A phenylalanine side chain, projecting from a short helix beside a tyrosine, marked the center of the site on the target, a TetR family transcriptional regulator. The starting design, a 94-residue minibinder, faced this site with its second and third helices. All structures and binding effects described here were computed rather than measured, and experiments might show otherwise.

Target sequence: MTPSPTAARATAGREPKQERAVRTRAQVLETAAELFAERGYDATSIVDIAERVGMTKGAVYFHFKNKEAMAIAVVESNYDRWPALLREVRTENLDPRSTVLALLDRTARAFHTDRTIQAGARLQSERSLIGTPLPEPYVGWIDLLAGLFEEAERAGQLKKGLNPRTAARVVVSSFYGMQHISDVLHHRADLMERWRELRDITLEAVLPSDQAPA

Starting binder sequence: GRRRDDDDDEEALREFLERLEREMRRRGDRFGDDRSEDDLYDAFFELFEALFEELEKFLEKNGLPGSDYSEDAMEKLWSEMEELFQELRRRRRR

Computed backbone of the complex, before any changes:
């Protein structure tokens, strides 16, 4: 039993209303992130977002009650990104040192090309301008990397005598500074070159390649 | 500092918002138990957009666009919509 071409066409383009609404919210959030990344929080308005996404102001407000709610949503969407990247890297079954390097390489690529990641970084740097608390920056990163450095320590790959959480704080600080400076001076055009420098100096110091495993 | 005109505008806006919130509750309650969750969502979207347009027209007519009052008003309307929507979803879940 084969549906007629007309009947198939009539149903092929229709999607459930709830799925369309979820997609629409995602489009609003993505557009807000693009504008936050380009102009910053203060210089972005609900009107700007509505115009860019091609919706009425009411339609935008239906999904987000105010600009603060959008900023929080952008930051929260980034919060899940880093554990997801780690899960992807772990499918490669690398040793702890290589796992850290692969994760940070993918993270650098995300800062280089992903507007939502860039927006989150900018929003956190502007958090004093936002009237509501954003999710706490950096702590999740530090926790994630500290766990990986503990694995590296057990494998004999962490610099002898270095505390894993200290290593995590230093690496997170260095990575944030690297991506921030690249953004401010060069709109991240040089980010991957700056990442290779950080990798070859700082990550090498923390995870020496010439150190024998335990 | 606030002016006397600001006190009159604030009261008028508050009274207008109270009417919009009552209208939202009344219309929303009529969406009924027989709607699917998708249809309920769409009905609320259409209701909110209509009431938001009324609010925008009121603010423009009274010279209030882009003020702190207009943002507060929009947030209050959004909050009432969200409360009603969640209430109706809970009644449907049992």
């Amino acid at each position: 039993m084969t549906p007629s071409p007309t009947a198939a066409r009539a149903t092929a383009g229709r999607e459930p209303k709830q799925e369309r609404a979820v997609r629409t919210r995602a489009q609003v959030l993505e557009t807000a992130a693009e504008l936050f990344a380009e102009r910053g929080y203060d210089a972005t308005s609900i009107v700007d977002i509505a115009e860019r996404v091609g919706m009425t102001k009411g339609a935008v407000y239906f999904h987000f009650k105010n600009k603060e709610a959008m900023a929080i949503a952008v930051v929260e969407s980034n919060y899940d990104r880093w554990p997801a990247l780690l899960r992807e890297v772990r499918t490669e079954n690398l040793d702890p040192r290589s796992t850290v390097l692969a994760l940070l390489d993918r993270t650098a690529r995300a800062f280089h090309t992903d507007r939502t990641i860039q927006a989150g970084a900018r929003l956190q740097s502007e958090r004093s301008l936002i009237g509501t608390p954003l999710p706490e920056p950096y702590v999740g990163w530090i926790d994630l990397l500290a766990g990986l450095f503990e694995e590296a320590e057990r494998a004999g790959q962490l610099k002898k005598g270095l505390n894993p959480r200290t290593a995590a704080r230093v690496v997170v600080s260095s990575f944030y500074g690297m991506q921030h400076i690249s953004d401010v001076l060069h709109h991240r055009a040089d980010l991957m070159e700056r990442w290779r420098e950080l990798r070859d100096i700082t990550l090498e110091a923390v995870l020496p390649s010439d150190q024998a495993p335990a | 500092g606030r002016r006397r005109d600001d006190d009159d505008d604030e009261e008028a806006l508050r009274e207008f918002l109270e009417r919009l919130e009552r209208e939202m509750r009344r219309r929303g309650d009529r969406f009924g138990d027989d709607r699917s969750e998708d249809d309920l969502y769409d009905a609320f979207f259409e209701l909110f957009e209509a009431l938001f347009e009324e609010l925008e027209k009121f603010l423009e007519k009274n010279g209030l666009p882009g003020s702190d009052y207009s943002e507060d008003a929009m947030e209050k309307l959004w909050s009432e919509m969200e409360e009603l929507f969640q209430e109706l979803r809970r009644r449907r879940r049992r």

Each mutant was made from the parent sequence, meaning the best binder found up to that point. Residues belong to the binder unless assigned to the target.

## Phe48Val/Met74Gly/Glu75Lys

Between the parent sequence and the Phe48Val/Met74Gly/Glu75Lys mutant, the parent was by far the better predicted binder. Phe48 had rested against target Gly58, Tyr61 and Phe62, Met74 had touched target Tyr61, and Glu75 had hydrogen-bonded to target Asn66. The mutant could not be placed reliably. The smaller side chains probably removed hydrophobic cover, and glycine may also have loosened helix 3.

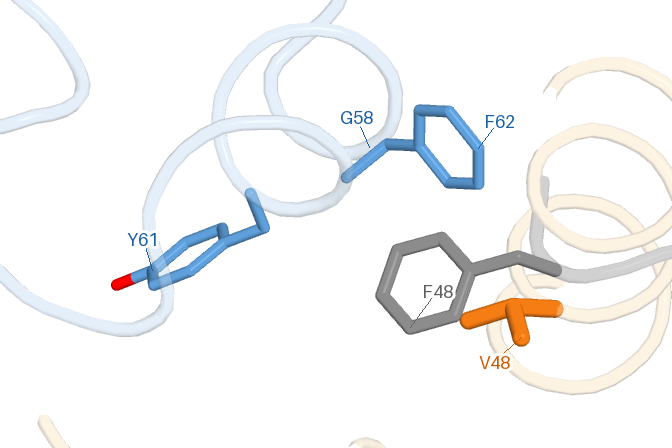
Phe48Val laid onto the parent's pose, with the old side chain gray, the new one orange, and target Gly58, Tyr61 and Phe62 blue. These views use one predicted model apiece and draw its polar contacts as dashes; the text counts only contacts that most of the models share.

## Tyr41Phe/Phe45Met/Phe48Met

Tyr41Phe/Phe45Met/Phe48Met led to a large loss of predicted affinity. The original rings, on successive turns of helix 2, had all met target Phe62, with Tyr41 also reaching target Gln18 and Ala21. No dependable binding arrangement emerged for the mutant. As all the replacements were nonpolar, hydrophobicity alone was apparently not enough.

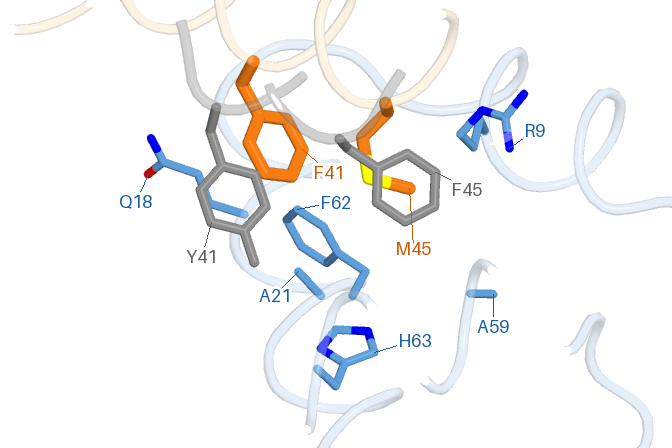
Phe45Met and Tyr41Phe, with target residues including Gln18, Ala21, Ala59 and Phe62.

## Asp72Lys/Met74Ile/Glu82Gln

The Asp72Lys/Met74Ile/Glu82Gln mutant's computed affinity increased, and it became the parent sequence. On helix 3, Ile74 kept methionine's contact with target Tyr61, while Gln82 grazed target Phe62 where glutamate had made no lasting contact. Position 72 stayed off the interface. The less flexible isoleucine may have suited the tyrosine ring, but its effect could not be separated from the changes in charge.

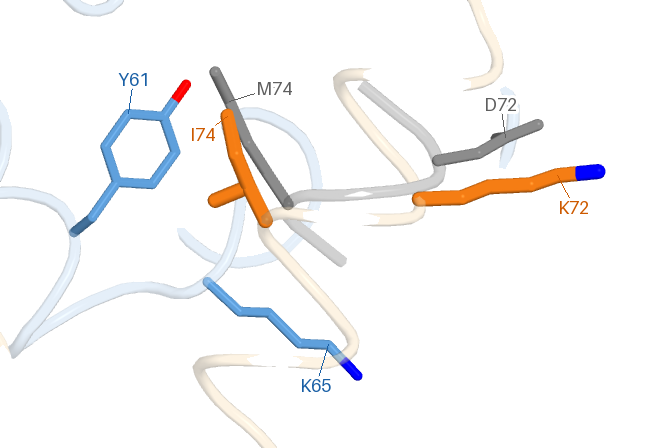
Met74Ile and Asp72Lys, with target Tyr61 and Lys65.

## Phe52Thr

With Phe52Thr, modelled binding dropped sharply. Phe52, on helix 2, had lain across target Lys57, Gly58 and Tyr61, and the mutant had no trustworthy placement. Glycine leaves room for a broad ring to approach the backbone, and the small, polar threonine probably could not fill that space.

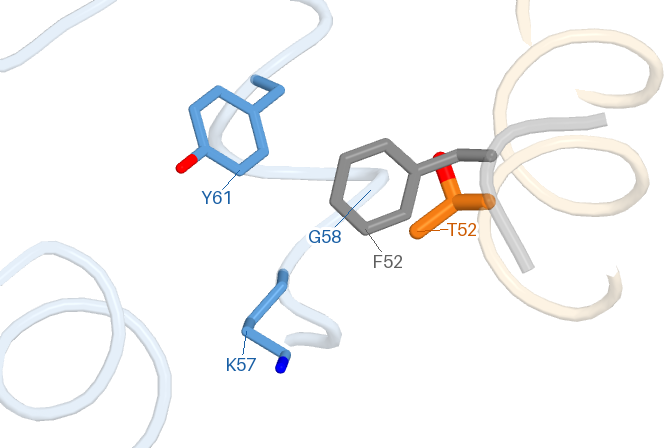
Phe52Thr, with target Lys57, Gly58 and Tyr61.

## Phe45Ile/Phe48Thr/Glu75Trp

The predicted effect of Phe45Ile/Phe48Thr/Glu75Trp on binding was strongly detrimental. Ile45 still met target Ala59 and Phe62, but Thr48 retained only target Phe62, giving up Gly58 and Tyr61. Trp75 leaned on target Lys65 in place of glutamate's hydrogen bond to target Asn66. Phe52 also lost target Lys57 and Gly58, and Trp78 stopped packing against target Phe62. Thinner cover over the target helix seemed to outweigh new contacts from Phe44, Glu49 and Gln82.

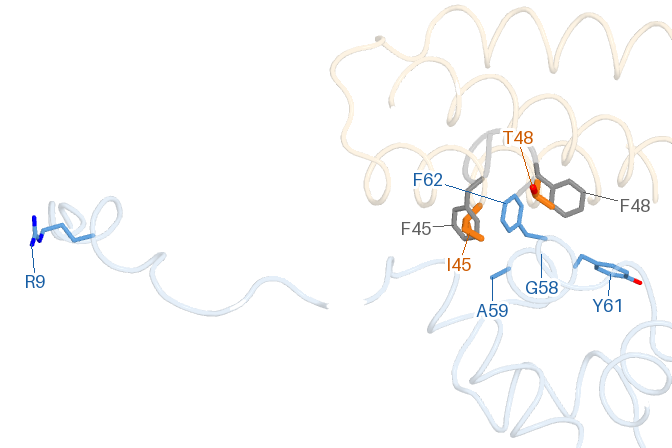
Phe48Thr and Phe45Ile, with target residues including Gly58, Ala59, Tyr61 and Phe62.

## Phe44Asn/Glu56Gln/Ile74Lys

Set against the parent sequence, Phe44Asn/Glu56Gln/Ile74Lys was far inferior in predicted binding. Phe44 had only brushed target Phe62, whereas Glu56 had formed a salt bridge with target Lys57 and Ile74 had sat against target Tyr61. The mutant's position on the target was uncertain. Losing the ion pair and putting a charge into a nonpolar contact were both plausible causes.

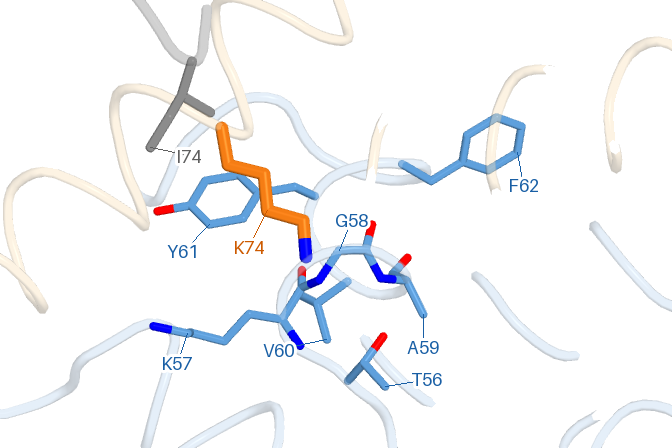
Ile74Lys laid onto the parent's pose, with target Thr56 through Phe62.

## Glu11Ala

Of the parent sequence and the Glu11Ala mutant, neither was clearly the better predicted binder, so the parent was kept. This helix 1 position made no persistent contact with the target as either glutamate or alanine.

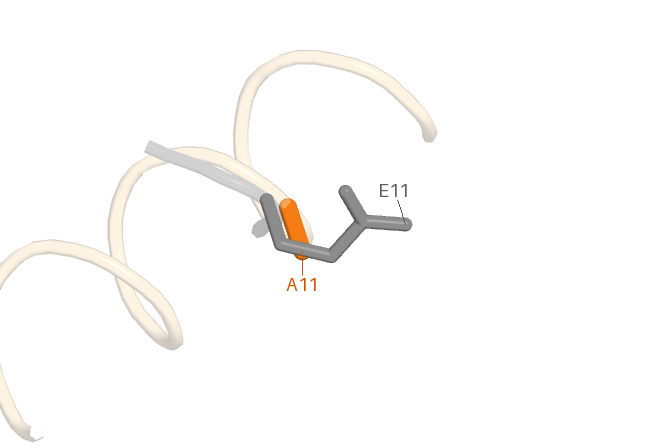
Glu11Ala, with no target residue near enough to be drawn.

## Arg4His

Arg4His gave approximate parity in predicted affinity and was not carried forward. Neither side chain engaged the target from this part of helix 1, which probably explained why removing the positive charge mattered so little.

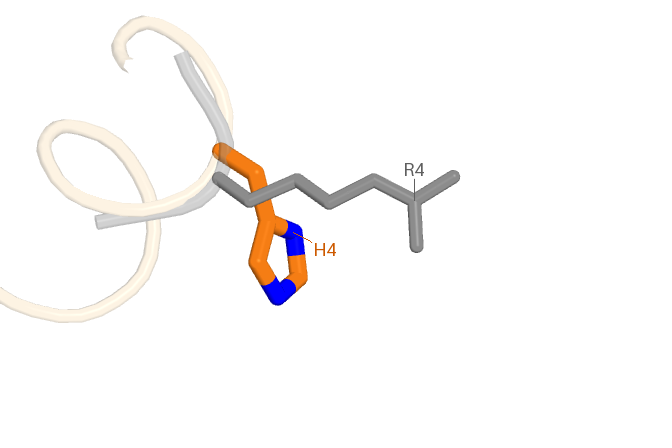
Arg4His, with no target residue within drawing range.

## Phe45Leu

The Phe45Leu mutant's modelled affinity increased, making it the new parent sequence. Leucine preserved the ring's contacts with target Ala59 and Phe62 from the middle of helix 2, but the binder shifted on the target. Asp38 gained a salt bridge with target Arg20, both Asp38 and Tyr41 settled against that arginine, and Asp42 stopped packing against target Lys17. The smaller hydrophobic side chain may have allowed the helix to seat more favorably.

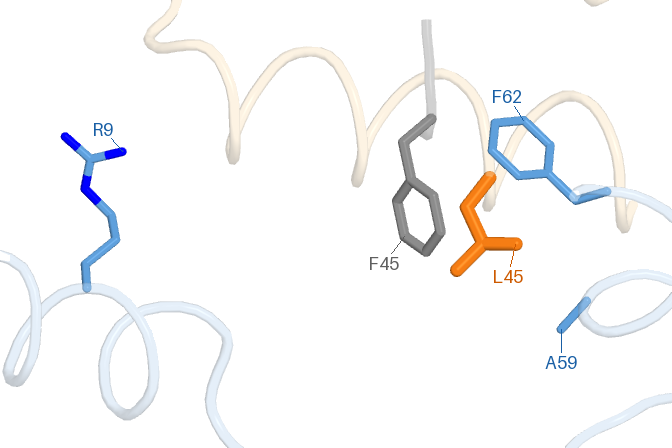
Phe45Leu, with target Arg9, Ala59 and Phe62.

## Phe44Ser/Glu71Gln

Given Phe44Ser/Glu71Gln, predicted binding rose, and both substitutions entered the parent sequence. Ser44 touched target Phe62, as Phe44 had, suggesting that a large ring was unnecessary at this point on helix 2. Position 71, on helix 3, had no stable target contact before or after. The contacts did not explain the gain.

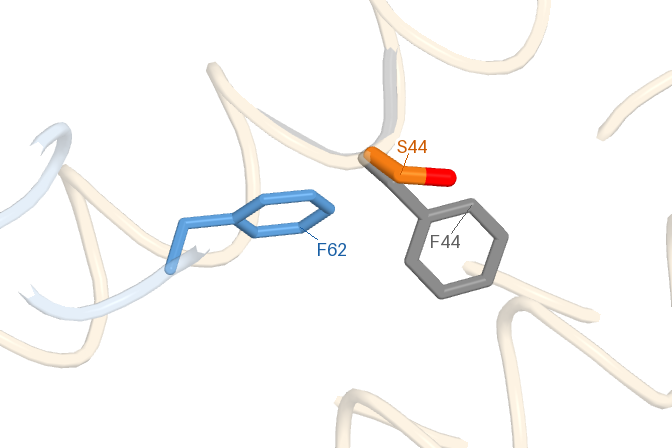
Phe44Ser, with target Phe62.

## Glu49Gln/Glu75Ile

The computed effect of Glu49Gln/Glu75Ile on binding was severely detrimental. Glu49 had hydrogen-bonded to target Thr56 while lying against target Gly58 and Ala59, and Glu75 had hydrogen-bonded to target Asn66. The mutant yielded no convincing complex. A carboxylate probably suited the start of the target helix better than a neutral amide, and isoleucine's side chain cannot hydrogen-bond, so either substitution could have been responsible.

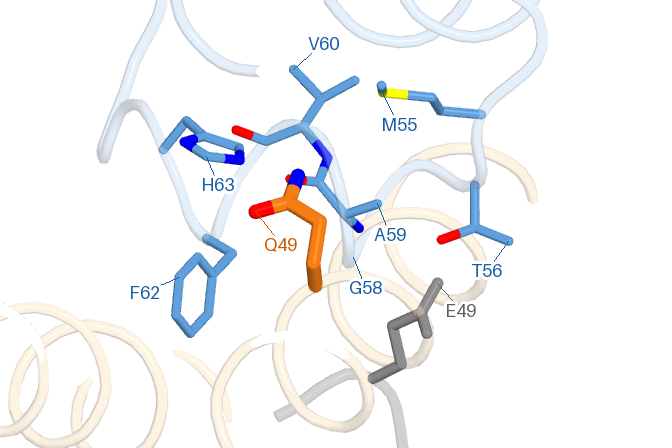
Glu49Gln laid onto the parent's pose, with target residues including Thr56, Gly58 and Ala59.

## Ser44Asp/Glu56Asp

Compared with the parent sequence, Ser44Asp/Glu56Asp proved inferior in modelled binding. Asp44 still touched target Phe62, and the shorter Asp56 kept the salt bridge to target Lys57. Elsewhere, Asp38 lost its salt bridge and backbone hydrogen bond to target Arg20, and Met81 lost target Phe62, although Glu75 gained packing against target Asn66. A charge beside the aromatic ring, or the shorter reach at position 56, may have disturbed the fit.

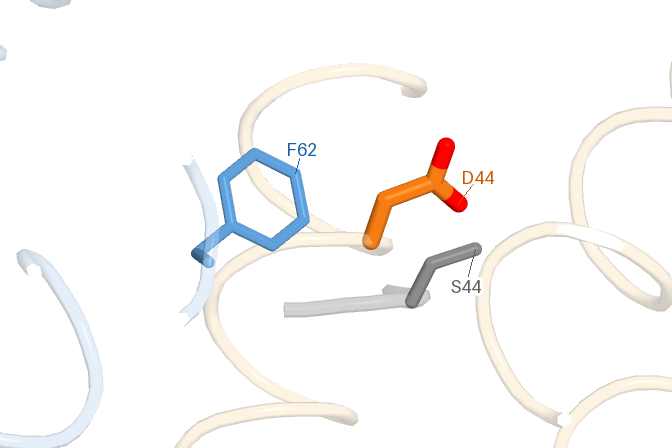
Ser44Asp, with target Phe62.

## Phe48Glu/Glu56Val

Of the Phe48Glu/Glu56Val mutant and the parent sequence, the parent was expected to bind much better. The substitutions put a carboxylate where a ring had covered target Gly58, Tyr61 and Phe62, and removed the acidic partner of target Lys57. No reliable placement was found, plausibly because burying a charge and losing an ion pair are both costly.

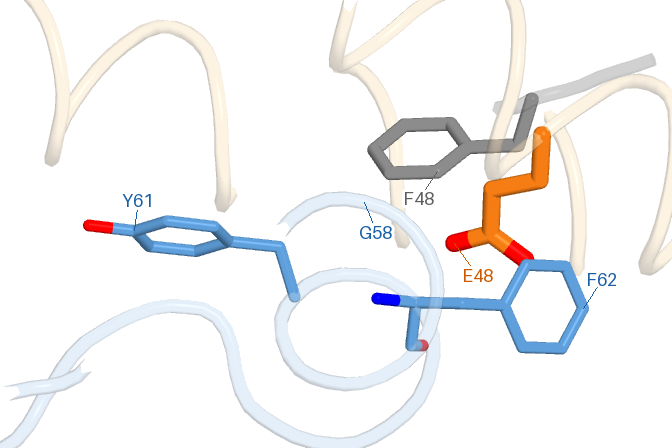
Phe48Glu laid onto the parent's pose, with target Gly58, Tyr61 and Phe62.

## Asp38Trp/Phe52Leu

Asp38Trp/Phe52Leu brought a large loss of predicted affinity. Trp38 rested on target Lys17, abandoning aspartate's salt bridge, hydrogen bond and packing with target Arg20, and Tyr41 lost that arginine too. Leu52 reached target Tyr61 but no longer Lys57 or Gly58, while Glu49 traded packing against target Ala59 for a hydrogen bond to its backbone. As with Phe52Thr, the result fitted a need for a ring at position 52, though Trp38 may have shared the blame.

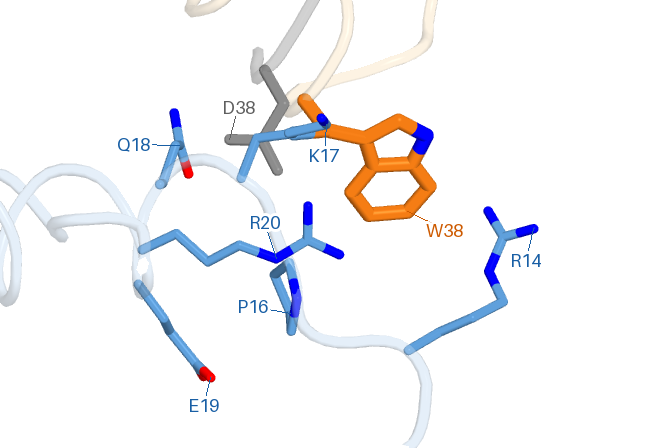
Asp38Trp, with target residues including Lys17, Gln18 and Arg20.

## Asp42Glu/Ala43Arg/Trp78Ala

The Asp42Glu/Ala43Arg/Trp78Ala mutant's predicted affinity was roughly maintained, and the parent sequence was retained. Glu42 preserved aspartate's salt bridge with target Arg20, and position 43 remained off the interface. Ala78 lost tryptophan's hydrogen bonding to the backbone of target Tyr61 and Phe62, and lay against target Tyr61 and Lys65 instead of Phe62 and Lys65. Glu49 lost its packing against target Ala59, and Glu75 neared the like-charged target Glu68. New packing of Phe85 against target Ala21 and Glu75 against target Asn66 may have compensated.

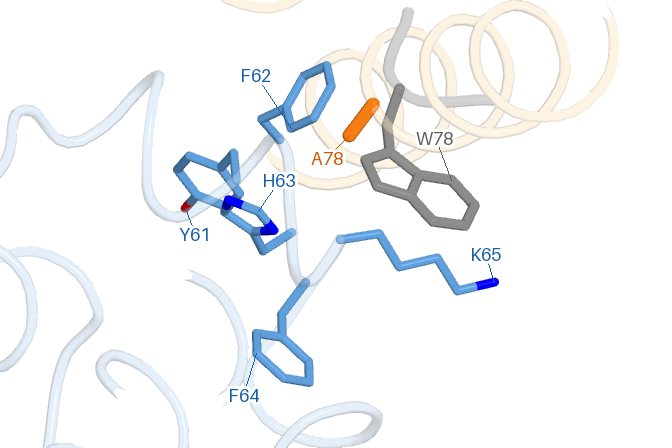
Trp78Ala, with target Tyr61 through Lys65.

## The best design and the needs of the site

The best design overall carried Phe44Ser/Phe45Leu/Glu71Gln/Asp72Lys/Met74Ile/Glu82Gln. It was predicted to bind far better than the starting design, and its interface was modelled with confidence.

Final binder sequence: GRRRDDDDDEEALREFLERLEREMRRRGDRFGDDRSEDDLYDASLELFEALFEELEKFLEKNGLPGSDYSQKAIEKLWSEMQELFQELRRRRRR

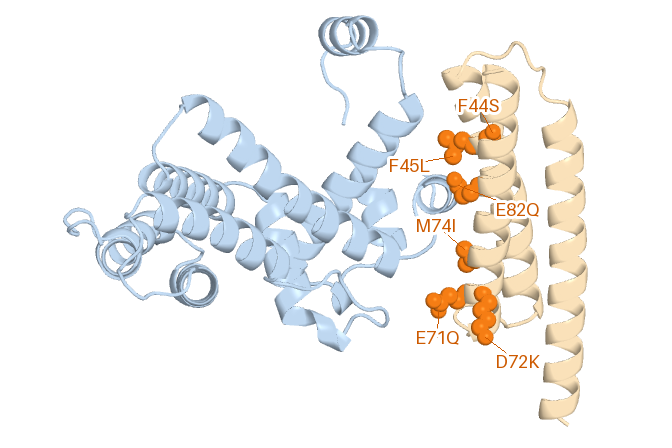
The whole final complex, with the target pale blue, the binder pale orange, and side chains that differ from the start as orange spheres.

The predictions favored a fitted hydrophobic surface over target Gly58, Ala59, Tyr61 and Phe62. This meant phenylalanine at binder positions 48 and 52 and leucine rather than phenylalanine at 45, supported by Tyr41, Ile74, Met81 and Phe85. The evidence was clearest at 45 and 52, which were changed on their own. A small, neutral side chain sufficed at 44, and Trp78 was replaceable in the one combination tried.

Around that core, the favored designs kept acidic side chains: Asp38 and either acid at 42 for target Arg20, Glu49 for target Thr56, Glu56 for target Lys57, and Glu75 for target Asn66. The changes to avoid, judged mostly from combined substitutions, were replacing the rings at 48 or 52, placing charges against the target's aromatic pair from 44, 48 or 74, and stripping the carboxylates from the rim.